# Designing a minibinder for an S4 domain protein

An arginine stands at the start of a target helix, offering a positive charge beside exposed backbone. The target is an RNA-binding S4 domain-containing protein from Pseudomonadota, and the binder has 93 residues. All structures and outcomes here are computed predictions, untested by experiment.

Target: MTGDRIDKWLWRSRALKTRSLAAAAVSNGRVRLNGARIDAPAKTVRAGDVVTVSLPERVLVWKVLEMGERRGPAAEARLLYEDMSPAVTAPTPREAPSPGARPTKQERRAMNRLLGRDGA

Starting binder: HLEEEKAELKREYDALTQEFVAILDEAEAQGDTVSEELFEEMYDVEDELYDAVDAFEKASKDDKKLKRKLLKEMRKLIKEFRKLIEEYKKRNQ

The predicted pose of the binder on its target:
């Protein structure tokens, strides 16, 4: 029921490293909400929404699960979303929810130690 | 006048954010896990600073009292952000 700004959610989920980068991603047309491109960083997002983020190396398609209260460690951030990225052509995990479902296999593992750039 | 001051503070914020991102990238490359608490403070300050800038941009053009309050808050947060960045640099010189 409670919604929050999409720029905060993108930052807390670790899709983007800083609030200003998250806001810039939205303003520059790199974010879609439920399939529609948005440009207002304050656009409200709620549990159940599907957020698409175009990044230089990949596209994230994440279903919003929770708003979060802070930008926490990667394991906490993964609880905020369900990875639905269709760009991965391999069969998705069956029904086992996997916060670590991979946008790209090598990139996910190499980047897990990043300080929140990708979160995954 | 108020808008000019806001624009100046926004440029400082943007510059500090570029420094912060560079610090985060360098720390990752070096495997630095010691600075996490400092980074959490930097994340918190950047979050508050963005909210202040956004609130300024959304405030009524006629609500100058709110805009002045937000400019004062931006200056305070920028000063704090800069101090945290300099603290990181001292620890890692």
């Amino acid at each position: 029921m409670t919604g929050d700004r999409i720029d905060k959610w993108l930052w807390r989920s670790r899709a983007l490293k800083t609030r200003s980068l998250a806001a810039a991603a939205v303003s520059n047309g790199r974010v879609r909400l439920n399939g529609a491109r948005i440009d207002a960083p304050a656009k409200t997002v709620r549990a159940g929404d599907v957020v698409t983020v175009s990044l230089p190396e990949r596209v994230l398609v994440w279903k919003v699960l929770e708003m979060g209260e802070r930008r926490g460690p990667a394991a906490e951030a993964r609880l905020l979303y369900e990875d639905m990225s269709p760009a991965v052509t391999a069969p998705t995990p069956r029904e086992a929810p996997s916060p670590g479902a991979r946008p790209t296999k090598q990139e996910r593992r190499a980047m897990n130690r990043l300080l929140g750039r990708d979160g995954a | 006048h108020l808008e000019e001051e806001k624009a100046e503070l926004k440029r400082e914020y943007d510059a500090l954010t570029q420094e912060f991102v560079a610090i985060l990238d360098e720390a990752e490359a070096q495997g630095d896990t010691v600075s996490e608490e400092l980074f959490e403070e930097m994340y918190d300050v950047e979050d508050e600073l963005y909210d202040a800038v956004d609130a300024f941009e959304k405030a009524s053009k006629d609500d100058k009292k709110l805009k002045r309050k937000l400019l004062k808050e931006m200056r305070k947060l920028i000063k704090e952000f800069r101090k945290l960045i300099e603290e990181y640099k001292k620890r890692n010189q």

Each mutant is made from, and compared with, the best binder so far, called the template. Mutations always refer to the binder.

## The helix start and the nonpolar patch

Does Y43R with E46Q damage the interface? Yes, predicted binding suffers greatly. In binder helix 2, Y43 lies against target W11 and R71, while E46 hydrogen-bonds to the backbone of target R19 and S20. The mutant has no reliable pose, perhaps because it loses an acid and adds positive charge near arginines.

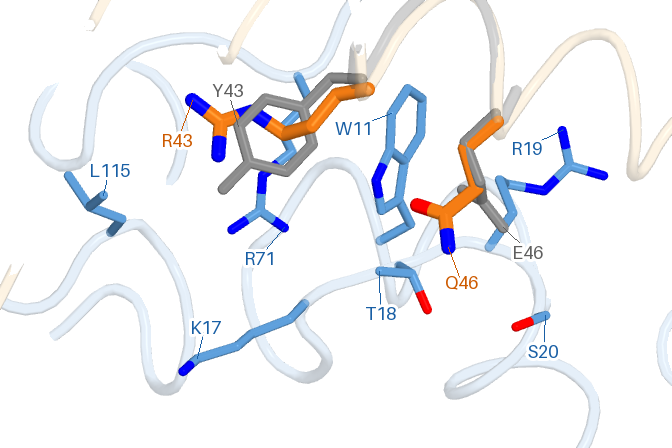
Y43R and E46Q overlaid on the earlier pose near target W11, R19 and R71, with old side chains gray, new ones orange and target residues blue. Only one of the repeated predictions is pictured each time, with dashes for its possible hydrogen bonds; the text goes by what most predictions agree on, which may be fewer bonds.

True or false: D14V with Q18L would outperform the template in predicted binding. True, and it becomes the template. Neither original helix 1 residue holds a steady contact. Now V14 meets target M111 and L115, and L18 meets target P103, R108 and M111, plausibly burying nonpolar surface. The pose shifts, bringing binder K10 and R11 against target L115 and parting binder Y43 from target W11.

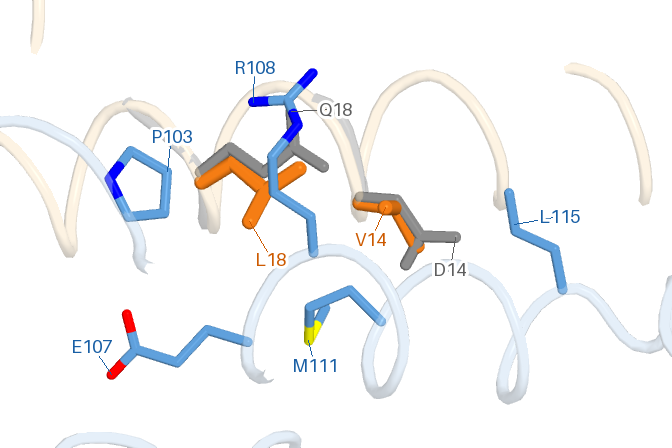
D14V and Q18L near target P103, R108, M111 and L115, with the old binder overlaid on the new pose.

## Around the target's R19

Is complex formation favoured by A22M with D51T? It is strongly disfavoured in the prediction. In helix 1, M22 extends alanine's contact with target A101 to R102 and P103. In helix 2, however, T51 only grazes target R19, where aspartate forms a salt bridge. Losing that charge pair may outweigh the added contact.

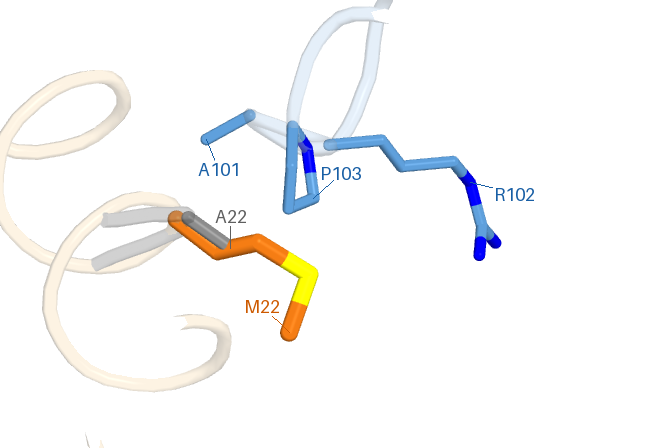
A22M beside target A101, R102 and P103.

Would T17S with D47E harm the interface? Yes, modelled binding falls sharply, and no dependable pose emerges. Binder T17, in helix 1, touches target T18 and M111; D47, in helix 2, touches target W11 and pairs with R19. Serine lacks threonine's methyl group and glutamate reaches farther, so either could spoil the fit.

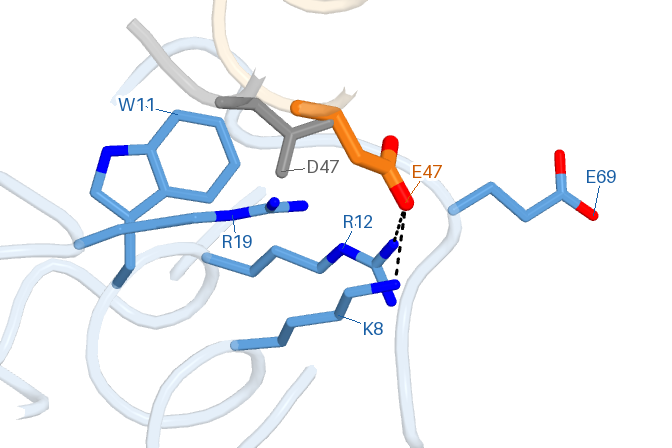
D47E near target K8, W11, R12 and R19.

True or false: D51E with D54S would beat the template. False, it is predicted to underperform. E51 keeps the salt bridge to target R19, while S54 gives up a faint contact with target R5. Binder D47 also stops nestling against that R19, so preserving the bridge may not preserve the surrounding geometry.

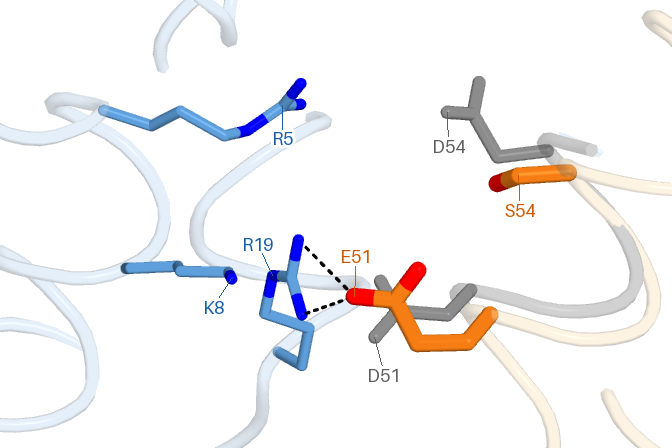
D51E and D54S near target R5, K8 and R19.

Do A22H and D47E favour or disfavour the complex? The prediction strongly disfavours it, leaving the pose uncertain. Histidine adds bulk beside target A101, and glutamate again lengthens the acid facing target W11 and R19. Suspicion falls on the recurring D47E, though it never appears alone.

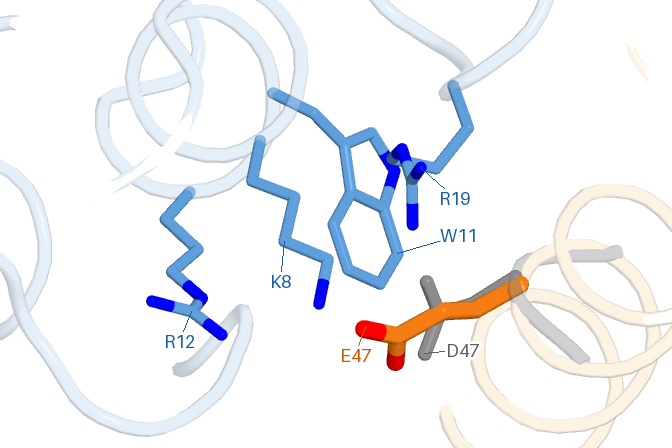
D47E among target K8, W11, R12 and R19.

Is Y43P with E46L damaging? Yes, expected binding drops steeply, with no trustworthy placement. Y43 hydrogen-bonds to target R71, and E46 to target R19 and S20. Leucine's side chain cannot make such bonds, and proline may distort helix 2.

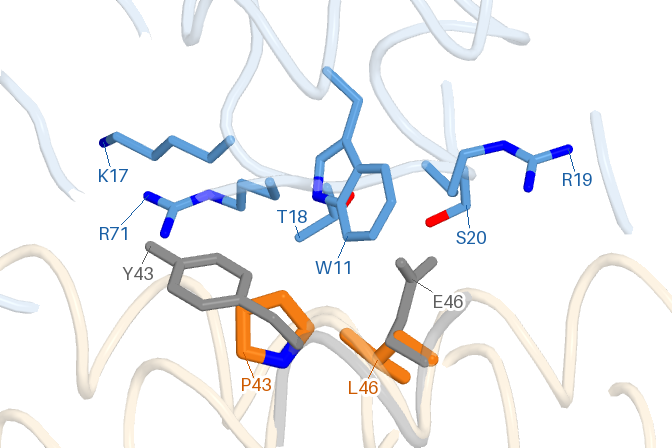
Y43P and E46L overlaid on the earlier pose near target R19, S20 and R71.

## The target loops and the helix cap

True or false: D25N with Y43A would bind the target better. True, according to the prediction, and this becomes the template. In helix 1, D25 pairs with target K17 but sits near the like-charged E107. Neutral N25 hydrogen-bonds to both and to the target's R102 backbone, plausibly relieving repulsion. A43 still touches target R71 without tyrosine's hydrogen bond, and binder A7 and R11 gain contact with target D118. Neither mutation can claim sole credit.

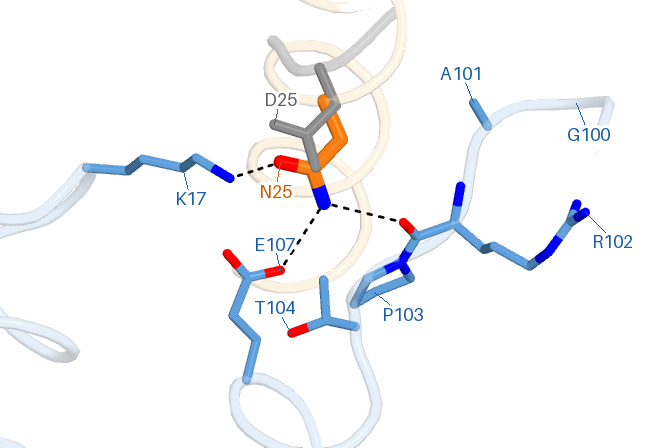
D25N beside target K17, R102 and E107.

Is binding favoured by T17V with E46D? It is heavily disfavoured in the model. V17 keeps target M111 and adds S20. D46 retains the hydrogen bonds capping the target helix but loses glutamate's snug contact with T18 and R19. Binder A7 and K10 also lose contacts with target D118 and L114, respectively.

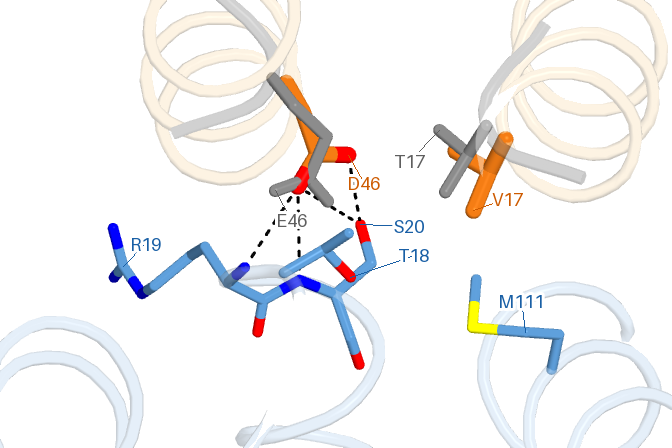
T17V and E46D near target T18, R19, S20 and M111.

Does A43N with E46D weaken the interface? Yes, binding likely suffers. N43 leaves target R71 to hydrogen-bond with W11 and the K17 backbone. Yet D46 again loses packing against target T18 and R19, and binder A7 and R11 release target D118. The new bonds apparently cannot compensate.

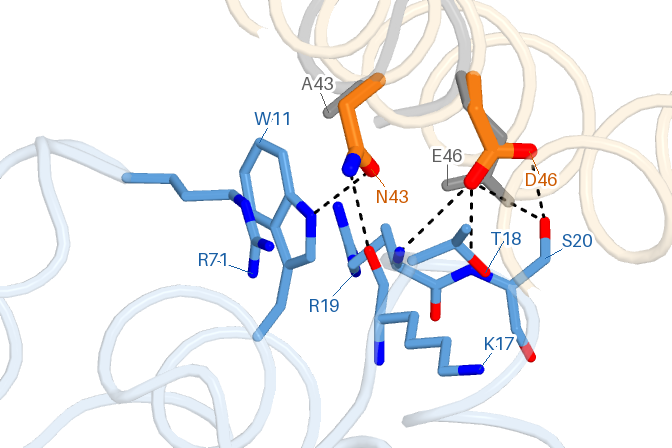
A43N and E46D near target W11, K17, T18 and R19.

True or false: D44E with E46D would surpass the template. False, its predicted binding is far poorer. Either acid at binder position 44 merely brushes target W11. D46 keeps only its backbone bond to target R19, and binder K10 loses its salt bridge to target D118. The repeated losses suggest that position 46 needs glutamate's reach.

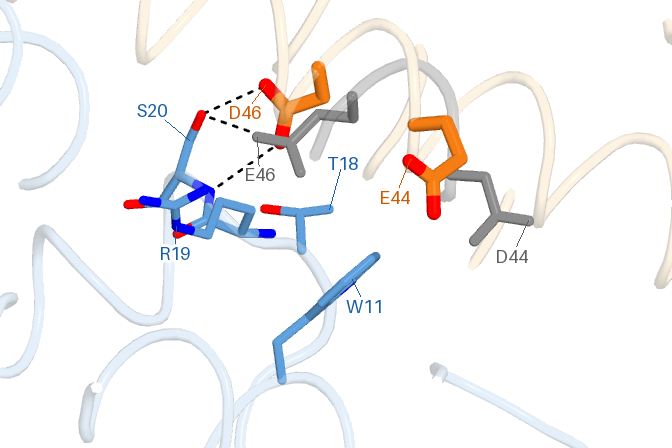
D44E and E46D near target W11, T18, R19 and S20.

Do A22E and N25F help or hinder complex formation? They are predicted to hinder it. E22 leaves target A101 and gains a salt bridge to R108. F25 rests against target K17, R102 and P103 but forfeits asparagine's hydrogen bonds, which probably suit this polar spot better.

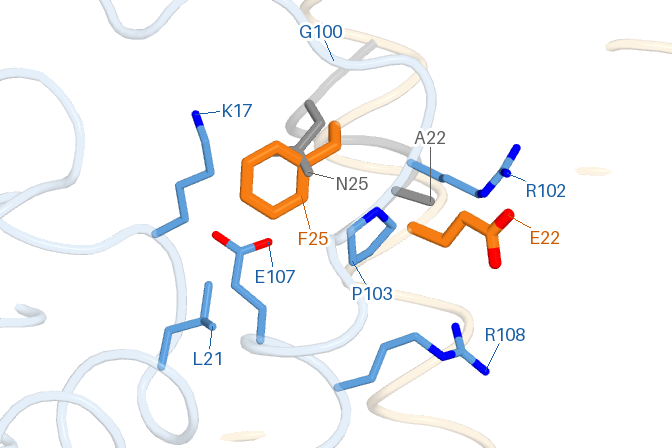
A22E and N25F near target K17, R102, P103 and R108.

## The C-terminal helix and the rim

Would K10Q with D51A impair the interface? Yes, predicted binding suffers badly, and the pose is unresolved. In helix 1, K10 runs along target L114 and L115 and pairs with D118, while binder D51 pairs with target R19. Neutralising both removes a salt bridge from each binder helix, a plausible cause.

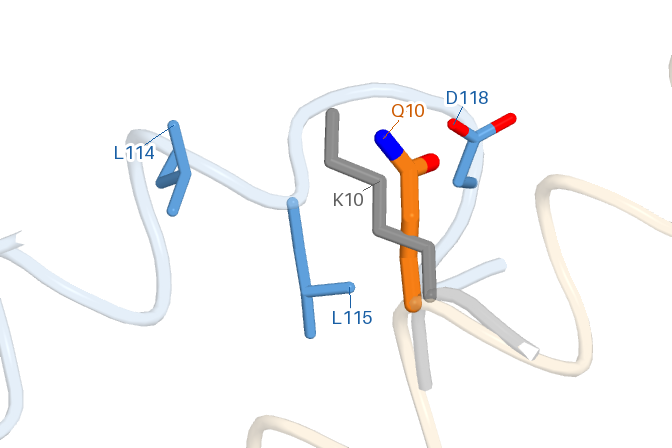
K10Q overlaid on the earlier pose near target L114, L115 and D118.

True or false: K10L with N25D would outdo the template. False, it is expected to fall far short and finds no convincing pose. Leucine cannot replace lysine's salt bridge to target D118 or its hydrogen bond to the L114 backbone. D25 restores negative charge near target E107, although earlier templates dock with it.

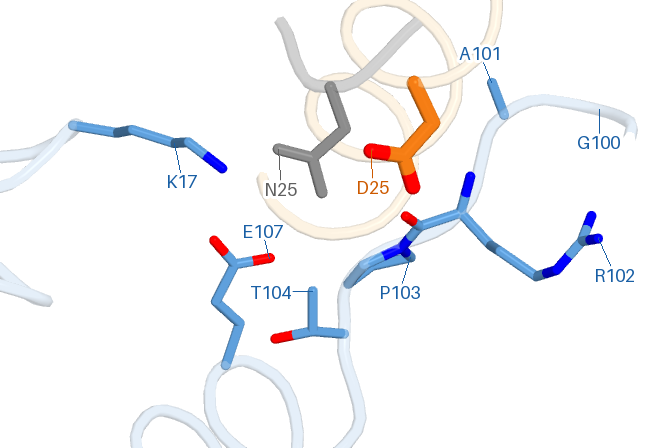
N25D overlaid on the earlier pose near target K17, R102 and E107.

Is the complex favoured by T17E with D51Y? It is strongly disfavoured, with no credible modelled arrangement. E17 puts a charge where threonine touches the nonpolar target M111, and Y51 replaces a partner of target R19 with a bulky neutral ring. Either mismatch could be responsible.

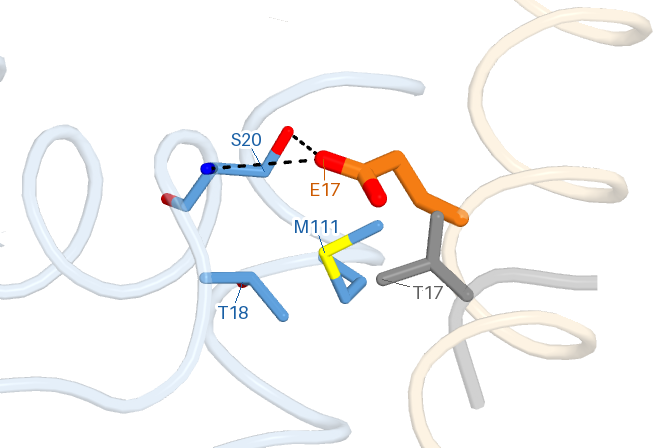
T17E near target T18, S20 and M111.

Does A7V with Y50M hurt the interface? Yes, computed binding is much worse. In helix 1, A7 touches target D118, whereas V7 only skims G119. In helix 2, Y50 spans target R19, S20 and A23, but M50 misses A23. Binder R11 also loses target D118, suggesting a looser fit along both helices.

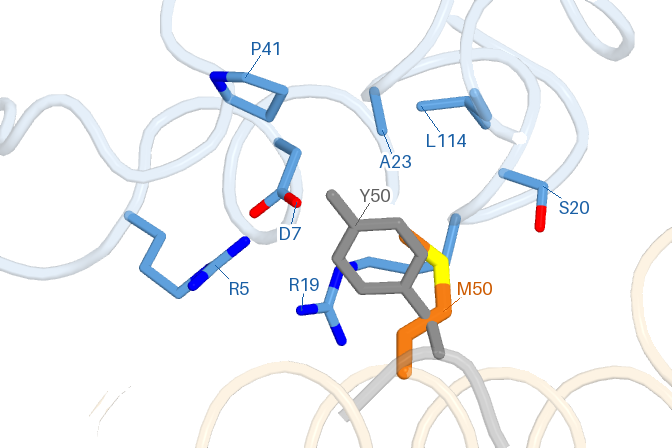
Y50M near target R19, S20 and A23.

True or false: E26A with F39N would improve on the template. False, predicted binding is far weaker and the pose is in doubt. E26, in helix 1, touches target A101, while F39, in helix 2, has no steady target contact. These contacts do little to explain the result; F39 might support the binder's own fold.

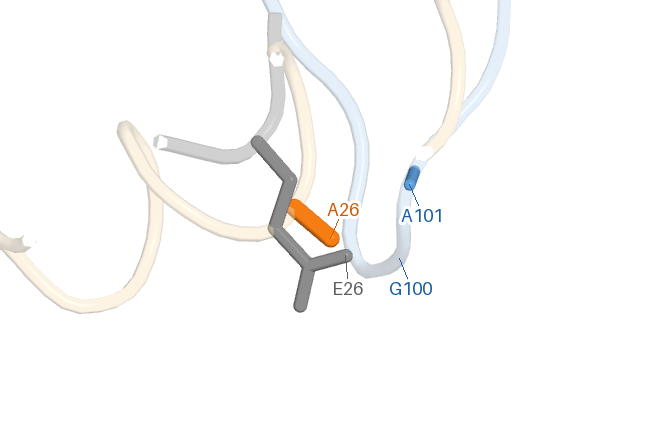
E26A overlaid on the earlier pose near target G100 and A101.

## What this target wants

The best design carries D14V, Q18L, D25N and Y43A. Its modelled interface is confident, and its predicted binding is far better than the starting binder's.

Final binder: HLEEEKAELKREYVALTLEFVAILNEAEAQGDTVSEELFEEMADVEDELYDAVDAFEKASKDDKKLKRKLLKEMRKLIKEFRKLIEEYKKRNQ

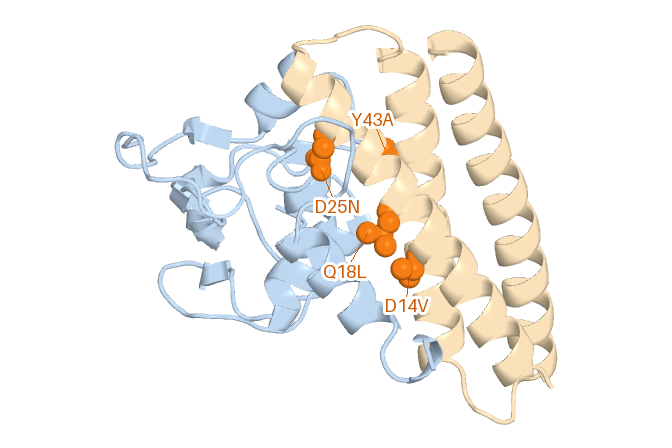
The final complex, with the target pale blue, the binder pale orange and changed side chains as orange spheres.

Because mutations come in pairs, individual preferences remain inferences. On binder helix 1, the predictions favour nonpolar V14 and L18 against the target's M111 patch, and neutral, hydrogen-bonding N25 between target K17 and E107. They also favour keeping small A7 and A22, threonine at 17, and positive K10 beside target D118.

On helix 2, they favour E46 capping the target helix at R19 and S20, short acids D47 and D51 pairing with target R19, and aromatic Y50 reaching target A23. Alanine suffices at binder position 43.

The predictions argue against neutralising those acids or changing their length, removing the charge of binder K10, enlarging position 22, or trading N25's hydrogen bonds for extra bulk.